# Substitutions in a minibinder against a DUF411 domain-containing protein

The target was a DUF411 domain-containing protein from Alphaproteobacteria.

Target sequence: MKTFTRRSALCLGAAALGLVIVPARGNGGGSEVTVWKDPYCGCCGGWIAHMEASGFQVQSVDLEDMEAFKDQRGVPADLRSCHTAEVESYLIEGHVPAAAITALLAARPSAVQGLAVAGMPSGSPGMEGPDGSPADQYDVIAFGEGEQSVFMRFAGKQQL

Starting minibinder sequence: GEEEMREYYRELLKKFPKEEVKEMWEILKDSPRGKRLFRRAYSYGMPLEQLYKNLKKLAEDLA

A model of the two together, with the target as the first chain:
């Protein structure tokens, strides 16, 4: 889908604004992420740092009752974790690797409401142990329209 | 519920400084925010080290 979008301003050569150093923007780079979390669940900070390191712009909102929020937003009970995020109208539940979110945003599947990593698998983004610590294998689940399916699989932060 | 909280208390006492854990427990065992944090921990399978850090921060703010 290469169109005349102004986001691809690299190699134009006619900028009247002098030397415009516009960093190249990849697909999905710079997307805004909103994270809702309990103020006393500190593991969310590591996930936020992971998302920022991957080029997302993250802001967080503290909520007193995360379970009521998850009920209202339709996060399936069996997929829940410590925080809920949103990016481009997709819900992101728990310690979902940025690579999975990037793949989601590239595909933009219409039947999917969001991605989830249930619980807090060891080694997932924000759940890293000391160097050499064992990492869990876990599924990233796509959910929406009453269905759930494995979207991607990981061991720690490595896609399988 | 209360049984899961007590199990966490016992596990925390085994791994972390006992006087600190006892103090946190006295602050948190009847706190609505403390109870919610314990409930989330067993619901999500929170690692014990992460639970300790979260409880410590909460107890400091409530004390």
């Amino acid at each position: 889908m290469k169109t005349f979008t102004r986001r691809s301003a690299l190699c134009l050569g006619a900028a009247a604004l002098g030397l415009v150093i516009v960093p190249a923007r990849g697909n999905g780079g710079g997307s805004e992420v909103t994270v809702w979390k309990d103020p006393y669940c500190g593991c969310c900070g590591g996930w936020i740092a992971h998302m920022e390191a991957s080029g997302f712009q993250v802001q967080s909102v503290d909520l007193e009752d995360m379970e009521a929020f998850k009920d209202q937003r339709g996060v399936p009970a069996d997929l829940r974790s410590c925080h809920t995020a949103e990016v481009e109208s997709y819900l992101i539940e728990g310690h979902v690797p940025a690579a999975a979110i990037t793949a989601l945003l590239a595909a933009r599947p219409s039947a999917v409401q969001g991605l989830a990593v249930a619980g807090m698998p060891s080694g997932s983004p924000g759940m890293e142990g000391p160097d050499g610590s064992p990492a869990d294998q876990y599924d990233v689940i796509a959910f929406g329209e009453g269905e759930q399916s494995v979207f991607m699989r990981f061991a720690g932060k490595q896609q399988l | 519920g209360e049984e899961e909280m007590r199990e966490y208390y016992r596990e925390l006492l085994k791994k972390f400084p006992k006087e600190e854990v006892k103090e946190m427990w006295e602050i948190l065992k009847d706190s609505p925010r403390g109870k919610r944090l314990f409930r989330r921990a067993y619901s999500y399978g929170m690692p014990l080290e992460q639970l300790y850090k979260n409880l410590k921060k909460l107890a400091e703010d409530l004390a």

All structures and binding outcomes described here were estimated by computation, and none was measured.

## Gly45 to Ile

Replacing binder Gly45 with Ile lowered computed binding. The glycine, in the loop between helices 3 and 4, had only grazed target Met120, and the mutant could not be placed reliably on the target. The loop may need glycine's small size or backbone freedom. The starting design remained the parent.

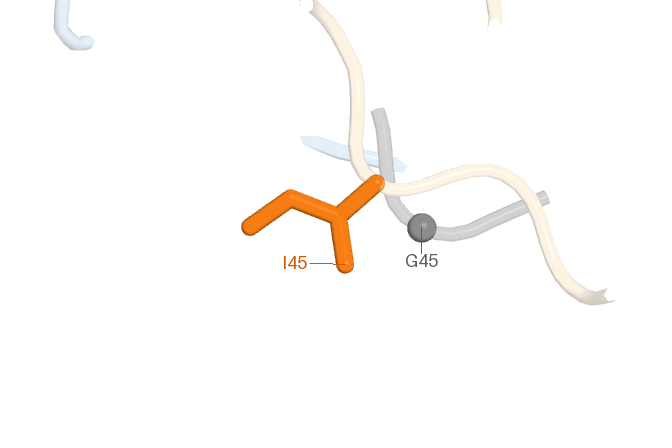
Gly45 to Ile, with the old residue in gray and the new in orange; target residues, blue in the close-ups, are too distant to appear here. The close-ups each come from a single predicted structure, whose polar contacts are dashed; the text counts only contacts that most of the models share.

## Leu58 to Lys

The substitution of Lys for Leu58 was predicted to be damaging. In the parent, this helix 4 leucine lay against target Tyr40, whereas the mutant had no dependable bound arrangement. A flexible, charged side chain was probably a poorer partner for the aromatic ring, and Leu58 stayed.

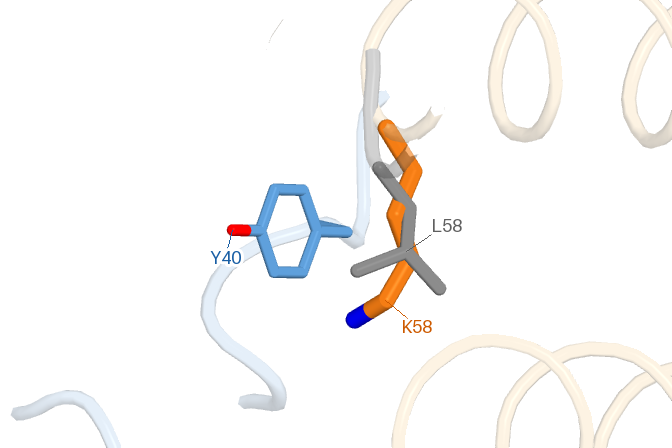
Leu58 to Lys beside target Tyr40.

## Leu37 to Ile

Changing Leu37 in helix 3 to Ile was predicted to be tolerated. Leucine had brushed target Tyr40 and Cys41, and isoleucine brushed only Tyr40, while binder Arg36 gained contact with target Glu64. The isomers share their size and hydrophobicity, which may explain the similar result. The parent was kept.

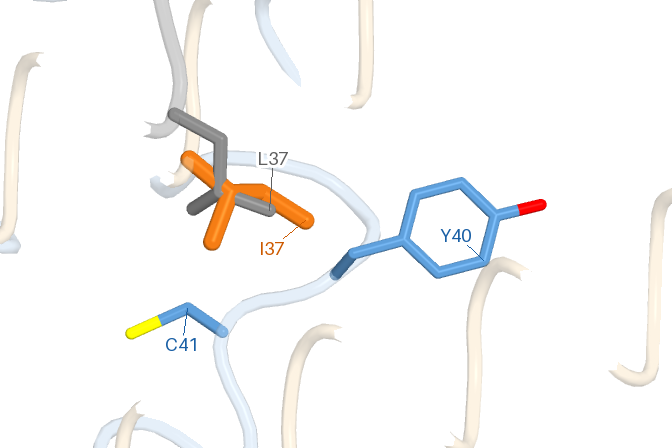
Leu37 to Ile near target Tyr40 and Cys41.

## Gln50 to Leu

Computed binding went up when Gln50 in helix 4 became Leu. Glutamine had rested against target Cys43, and leucine reached both Cys43 and Gly42, although binder Tyr44 lost its side-chain contact with target Met120. A closer fit to these two small residues plausibly accounted for the gain. This mutant became the parent.

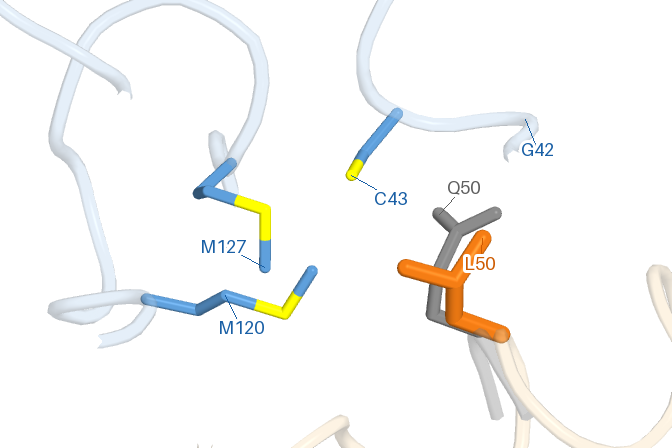
Gln50 to Leu with target Gly42, Cys43, Met120 and Met127.

## Asp61 to Ile

With Ile in place of Asp61, computed binding fell sharply. The helix 4 aspartate had both touched target Tyr40 and formed a hydrogen bond with it, and the mutant yielded no trustworthy complex. An isoleucine side chain cannot make that bond, a likely reason for the loss. Asp61 was retained.

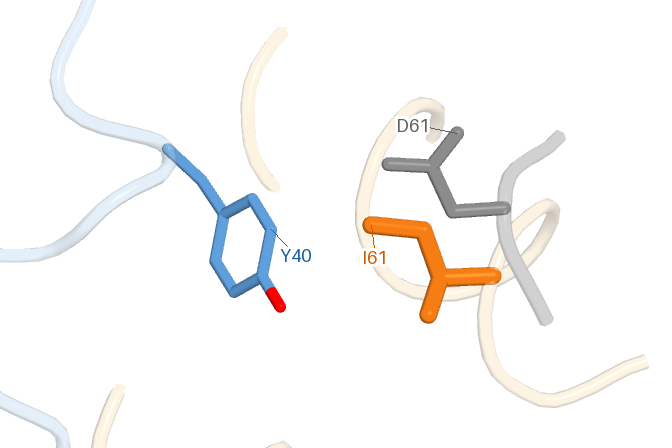
Asp61 to Ile beside target Tyr40.

## Arg33 to Gln, Tyr44 to Pro, Met46 to Gly and Asn54 to Trp

Together, these four substitutions were predicted to be severely damaging, and the mutant's position on the target was uncertain. In the parent, Arg33 formed a salt bridge with target Glu64, Met46 touched target Met120, and Asn54 hydrogen-bonded to the backbone of target Tyr40 and Gly42. Binder Tyr44, in helix 3, lay along target Arg80, Ser81 and Cys82 and hydrogen-bonded to Glu67 and, backbone to backbone, to Met120.

Proline lacks both the ring of tyrosine and a backbone NH, but the loss could not be assigned to any one substitution. None was kept.

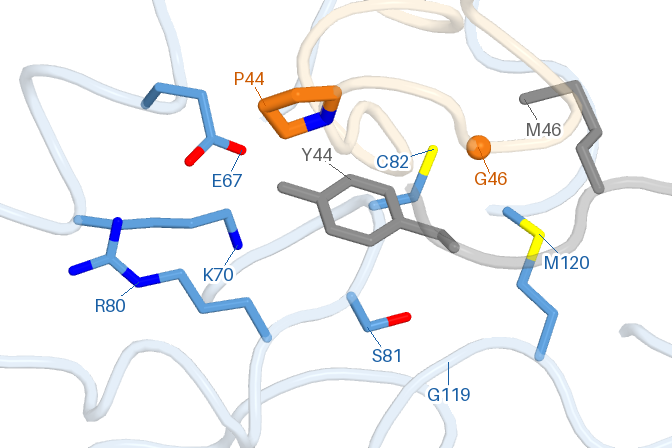
Tyr44 to Pro and Met46 to Gly, laid onto the parent's pose, with target residues including Glu67, Arg80, Ser81, Cys82 and Met120.

## Arg33 to Gly, Arg36 to Ile, Tyr44 to Phe and Lys57 to Ala

Computed binding dropped steeply for this mutant, which had no well-defined placement. The substitutions removed both arginines that had paired with target Glu64, the tyrosine hydroxyl available to target Glu67, and the lysine chain that had lain against target Tyr40. Glycine could also have loosened helix 3. These effects could not be separated, and the parent stood.

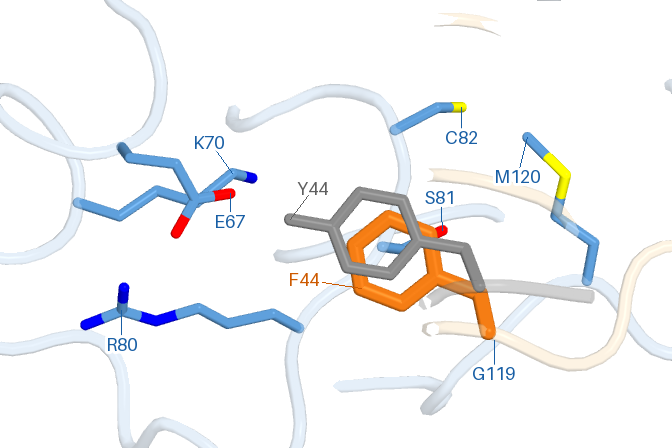
Tyr44 to Phe among target residues including Glu67, Lys70, Arg80, Cys82 and Met120.

## Leu50 to Arg

Arg at binder position 50 brought computed binding down. It gave up leucine's contacts with target Gly42 and Cys43, instead touching Met127 and hydrogen-bonding to the backbone of Gly126. Elsewhere, binder Arg36 gained a hydrogen bond to the target Glu64 backbone, and binder Tyr44 regained contact with Met120. The new contacts did not compensate, perhaps because a long, positive side chain suited this spot poorly. Leu50 remained.

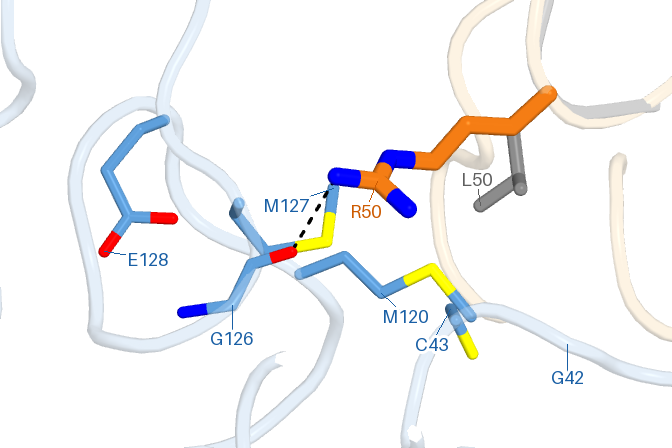
Leu50 to Arg with target residues including Gly42, Cys43, Gly126 and Met127.

## Asn54 to Asp

The change from Asn54 to Asp in helix 4 was predicted to be advantageous. Asparagine had hydrogen-bonded to the backbone of target Tyr40 and Gly42; aspartate kept the Gly42 bond and rested against Tyr40. A carboxylate is a good acceptor for a backbone NH, which may have strengthened the remaining bond.

Neighboring contacts also shifted. Binder Leu37 settled against target Tyr40, and binder Arg36 bonded to the Glu64 backbone. Binder Arg40 left its salt bridge with target Asp38 and bonded to the Tyr40 backbone, while Leu50 lost contact with Gly42. Asp54 was carried forward.

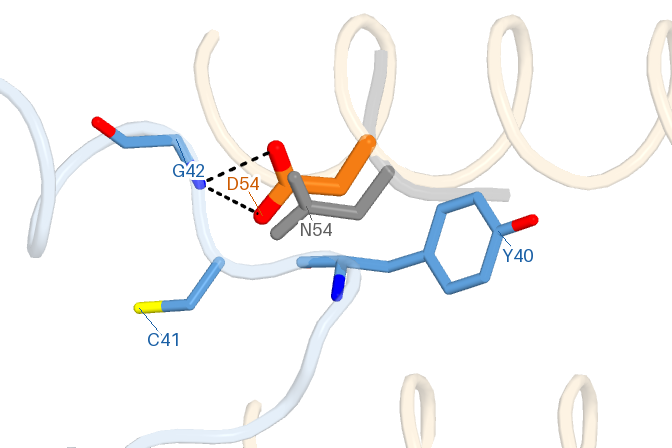
Asn54 to Asp with target Tyr40, Cys41 and Gly42.

## Arg40 to Gln, Ser43 to Arg, Leu50 to Glu and Lys57 to Arg

This combination raised computed binding. In helix 3, binder Arg40 had bonded to the target Tyr40 backbone and touched Cys41, Cys82 and Met120, whereas Gln40 lay against target Asp38 and hydrogen-bonded to it. Binder Ser43 had made no consistent contact, but Arg43 formed a salt bridge with target Glu67.

In helix 4, Arg57 kept lysine's contact with target Tyr40 and added a hydrogen bond to its backbone. Glu50 only skimmed target Cys43 and Met127, the latter having been leucine's partner. The new polar pairings may have produced the gain, although no substitution was tested alone. All four entered the parent.

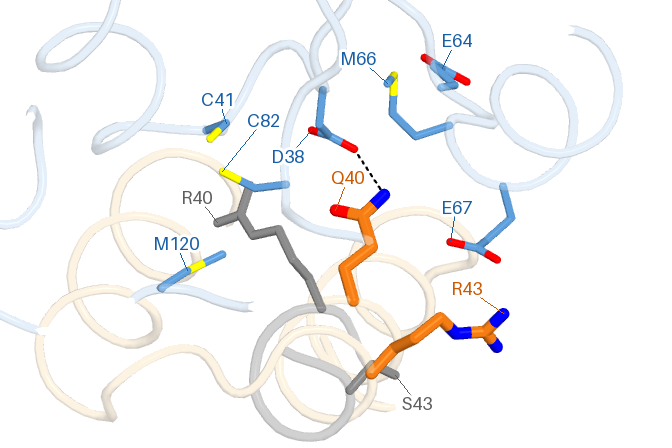
Arg40 to Gln and Ser43 to Arg with target residues including Asp38, Cys41, Glu67 and Cys82.

## Asp54 to Asn and Leu58 to Trp

Restoring Asn54 while enlarging Leu58 to Trp was predicted to be highly damaging. Asn54 still bonded to the target Gly42 backbone, and Trp58 still met target Tyr40. However, binder Leu37 lost contact with Tyr40, Gln40 lost its hydrogen bond to target Asp38, and Arg36 no longer lay against target Glu64. Asn had already fared worse than Asp at position 54, and the bulky indole may also have displaced helix 3. Both substitutions were discarded.

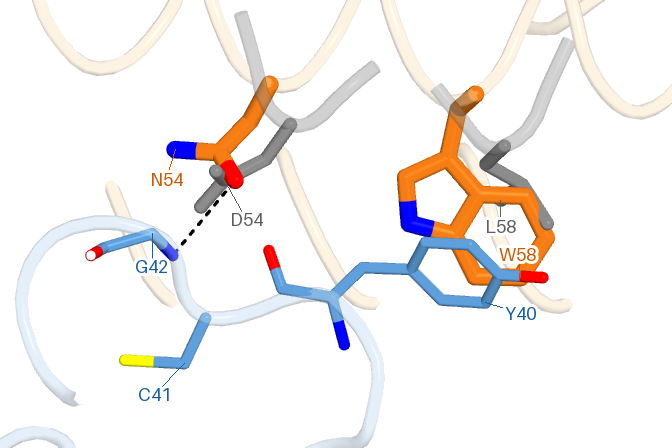
Asp54 to Asn and Leu58 to Trp with target Tyr40, Cys41 and Gly42.

## Leu12 to Met and Arg33 to Lys

Computed binding rose with this pair of substitutions. Position 12, in helix 1, made no lasting target contact as either Leu or Met. In helix 3, the Arg33 salt bridge with target Glu64 gave way to a glancing contact from Lys33. The contacts did not explain the gain, but the result suggested that this salt bridge was dispensable. The double mutant became the parent.

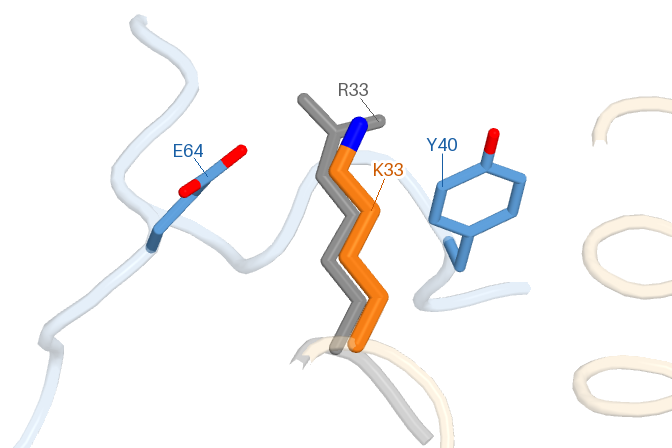
Arg33 to Lys with target Tyr40 and Glu64.

## Leu37 to Ser

Shortening Leu37 to Ser sent computed binding down sharply. Leucine had rested on target Tyr40, but serine made no regular contact, and binder Gln40 no longer lay against target Asp38. New contacts from binder Arg36 to the Glu64 backbone and from Asp54 to Cys41 did not offset these losses. Since Ile had been tolerated, the position appeared to need hydrophobic bulk, either to cover Tyr40 or to support the binder's fold. Leu37 stayed.

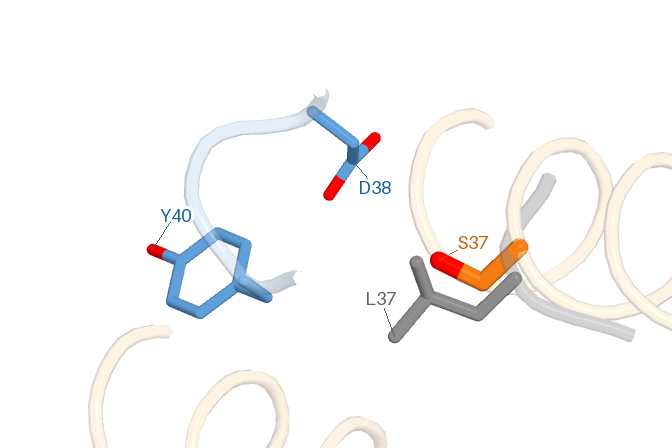
Leu37 to Ser with target Asp38 and Tyr40.

## Arg36 to Lys, Leu37 to Val, Arg43 to Gln and Tyr44 to Lys

A large fall in computed binding followed these helix 3 substitutions, and no credible complex emerged. In the parent, Arg36 formed salt bridges with target Asp38 and Glu64, Leu37 touched target Tyr40, and Arg43 paired with target Glu67. Tyr44 hydrogen-bonded to Glu67 and also contacted Lys70, Arg80, Ser81, Cys82 and Met120.

Lys44 would have replaced a broad ring with a positive charge near target Lys70 and Arg80, though the other substitutions could also have contributed. The parent was unchanged.

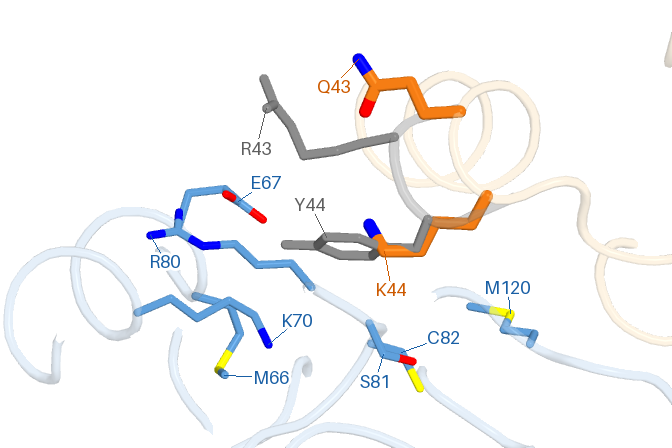
Tyr44 to Lys and Arg43 to Gln with target residues including Glu67, Lys70, Arg80 and Met120.

## Lys56 to Leu

Computed binding held level when Lys56 in helix 4 was replaced by Leu. Neither side chain engaged the target consistently, which probably explains the indifference, although binder Asp54 picked up contact with target Cys41. The substitution was not adopted.

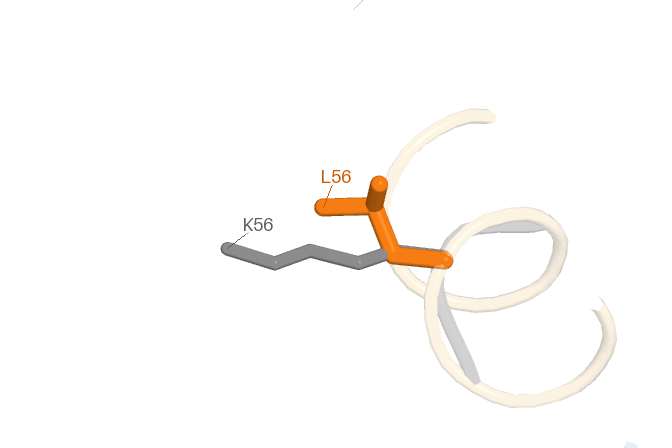
Lys56 to Leu, with no target residue near enough to be drawn.

## Asp61 to Arg

Reversing the charge of Asp61 with Arg was predicted to be very damaging. Arginine still touched target Tyr40 but lost the hydrogen bond, and binder Arg57 no longer lay against that residue. Taken with the Ile mutant, this suggested that position 61 needed a hydrogen-bond acceptor for the tyrosine hydroxyl. Repulsion between the two binder arginines may have added to the cost. Asp61 was kept.

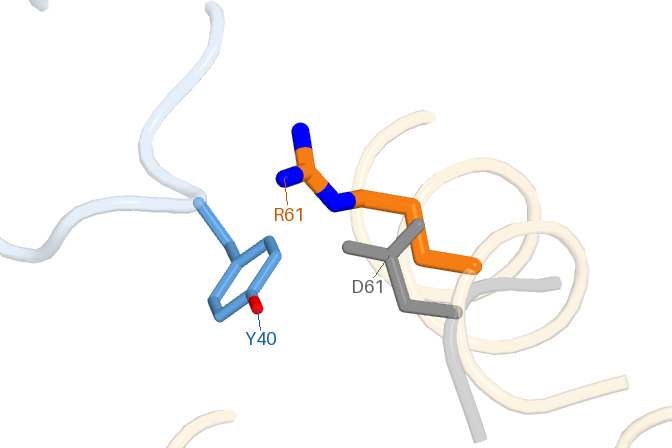
Asp61 to Arg beside target Tyr40.

## Arg36 to Asn, Leu37 to Ala, Arg43 to Asn and Tyr44 to Trp

Computed binding went down for this mutant. Asn36 bonded to the target Glu64 backbone in place of arginine's salt bridges, Ala37 lost touch with target Tyr40, and Asn43 only grazed target Glu67. Binder Gln40 moved from target Asp38 to the Met66 backbone, and Arg57 stopped resting on Tyr40, while Asp54 gained contact with Cys41.

Trp44 kept tyrosine's contacts, including a hydrogen bond to target Glu67, and added contact with Met66 and a bond to the Ser81 backbone. The site thus seemed able to hold a larger ring, but the effect of Trp alone remained unknown. None of the four was kept.

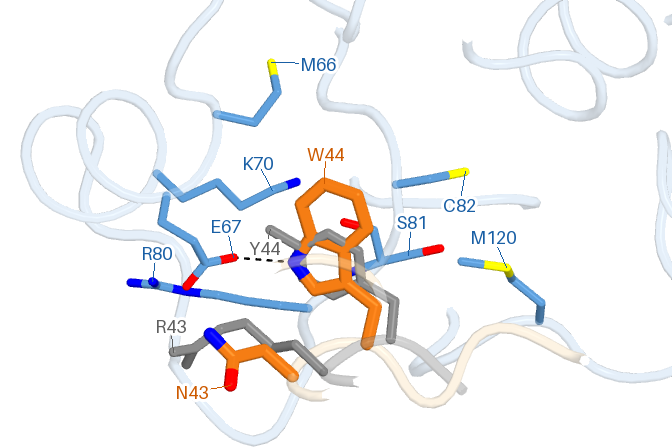
Tyr44 to Trp and Arg43 to Asn with target residues including Met66, Glu67, Ser81 and Met120.

## The resulting design

The best design was the parent established by Leu12 to Met and Arg33 to Lys. It also carried Gln40, Arg43, Glu50, Asp54 and Arg57. Its computed binding was far above that of the starting design, and its interface was predicted with confidence.

Final minibinder sequence: GEEEMREYYREMLKKFPKEEVKEMWEILKDSPKGKRLFRQAYRYGMPLEELYKDLKRLAEDLA

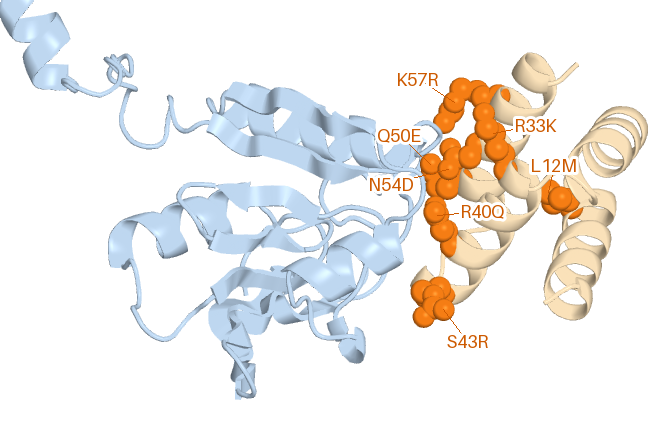
The final complex, with the target in pale blue, the binder in pale orange and side chains that differ from the start as orange spheres.

## What the predictions favored

The clearest preferences surrounded target Tyr40. The predictions favored Leu or Ile at binder position 37, Leu at 58 and the hydrogen-bonding Asp at 61, with Arg57 also lying against the tyrosine. Asp was preferred to Asn at 54, facing the target Gly42 backbone.

The target's acidic residues were met by binder Arg36 at Asp38 and Glu64, Gln40 at Asp38, and Arg43 at Glu67. Binder Tyr44 supplied an aromatic ring with a hydrogen-bond donor to the site between Glu67, Arg80 to Cys82 and Met120. These residues were changed only in groups, so their individual importance was less certain. Binder Met46 and Pro47 gave hydrophobic cover to target Met120, with Pro47 also reaching Met127.

Position 56 tolerated Leu, and position 50 appeared in improved designs as both Leu and Glu. The predictions argued against Ser at 37, Ile at 45, Arg at 50, Lys at 58, and Ile or Arg at 61, as well as against combinations that removed Tyr44 together with the helix 3 salt bridges.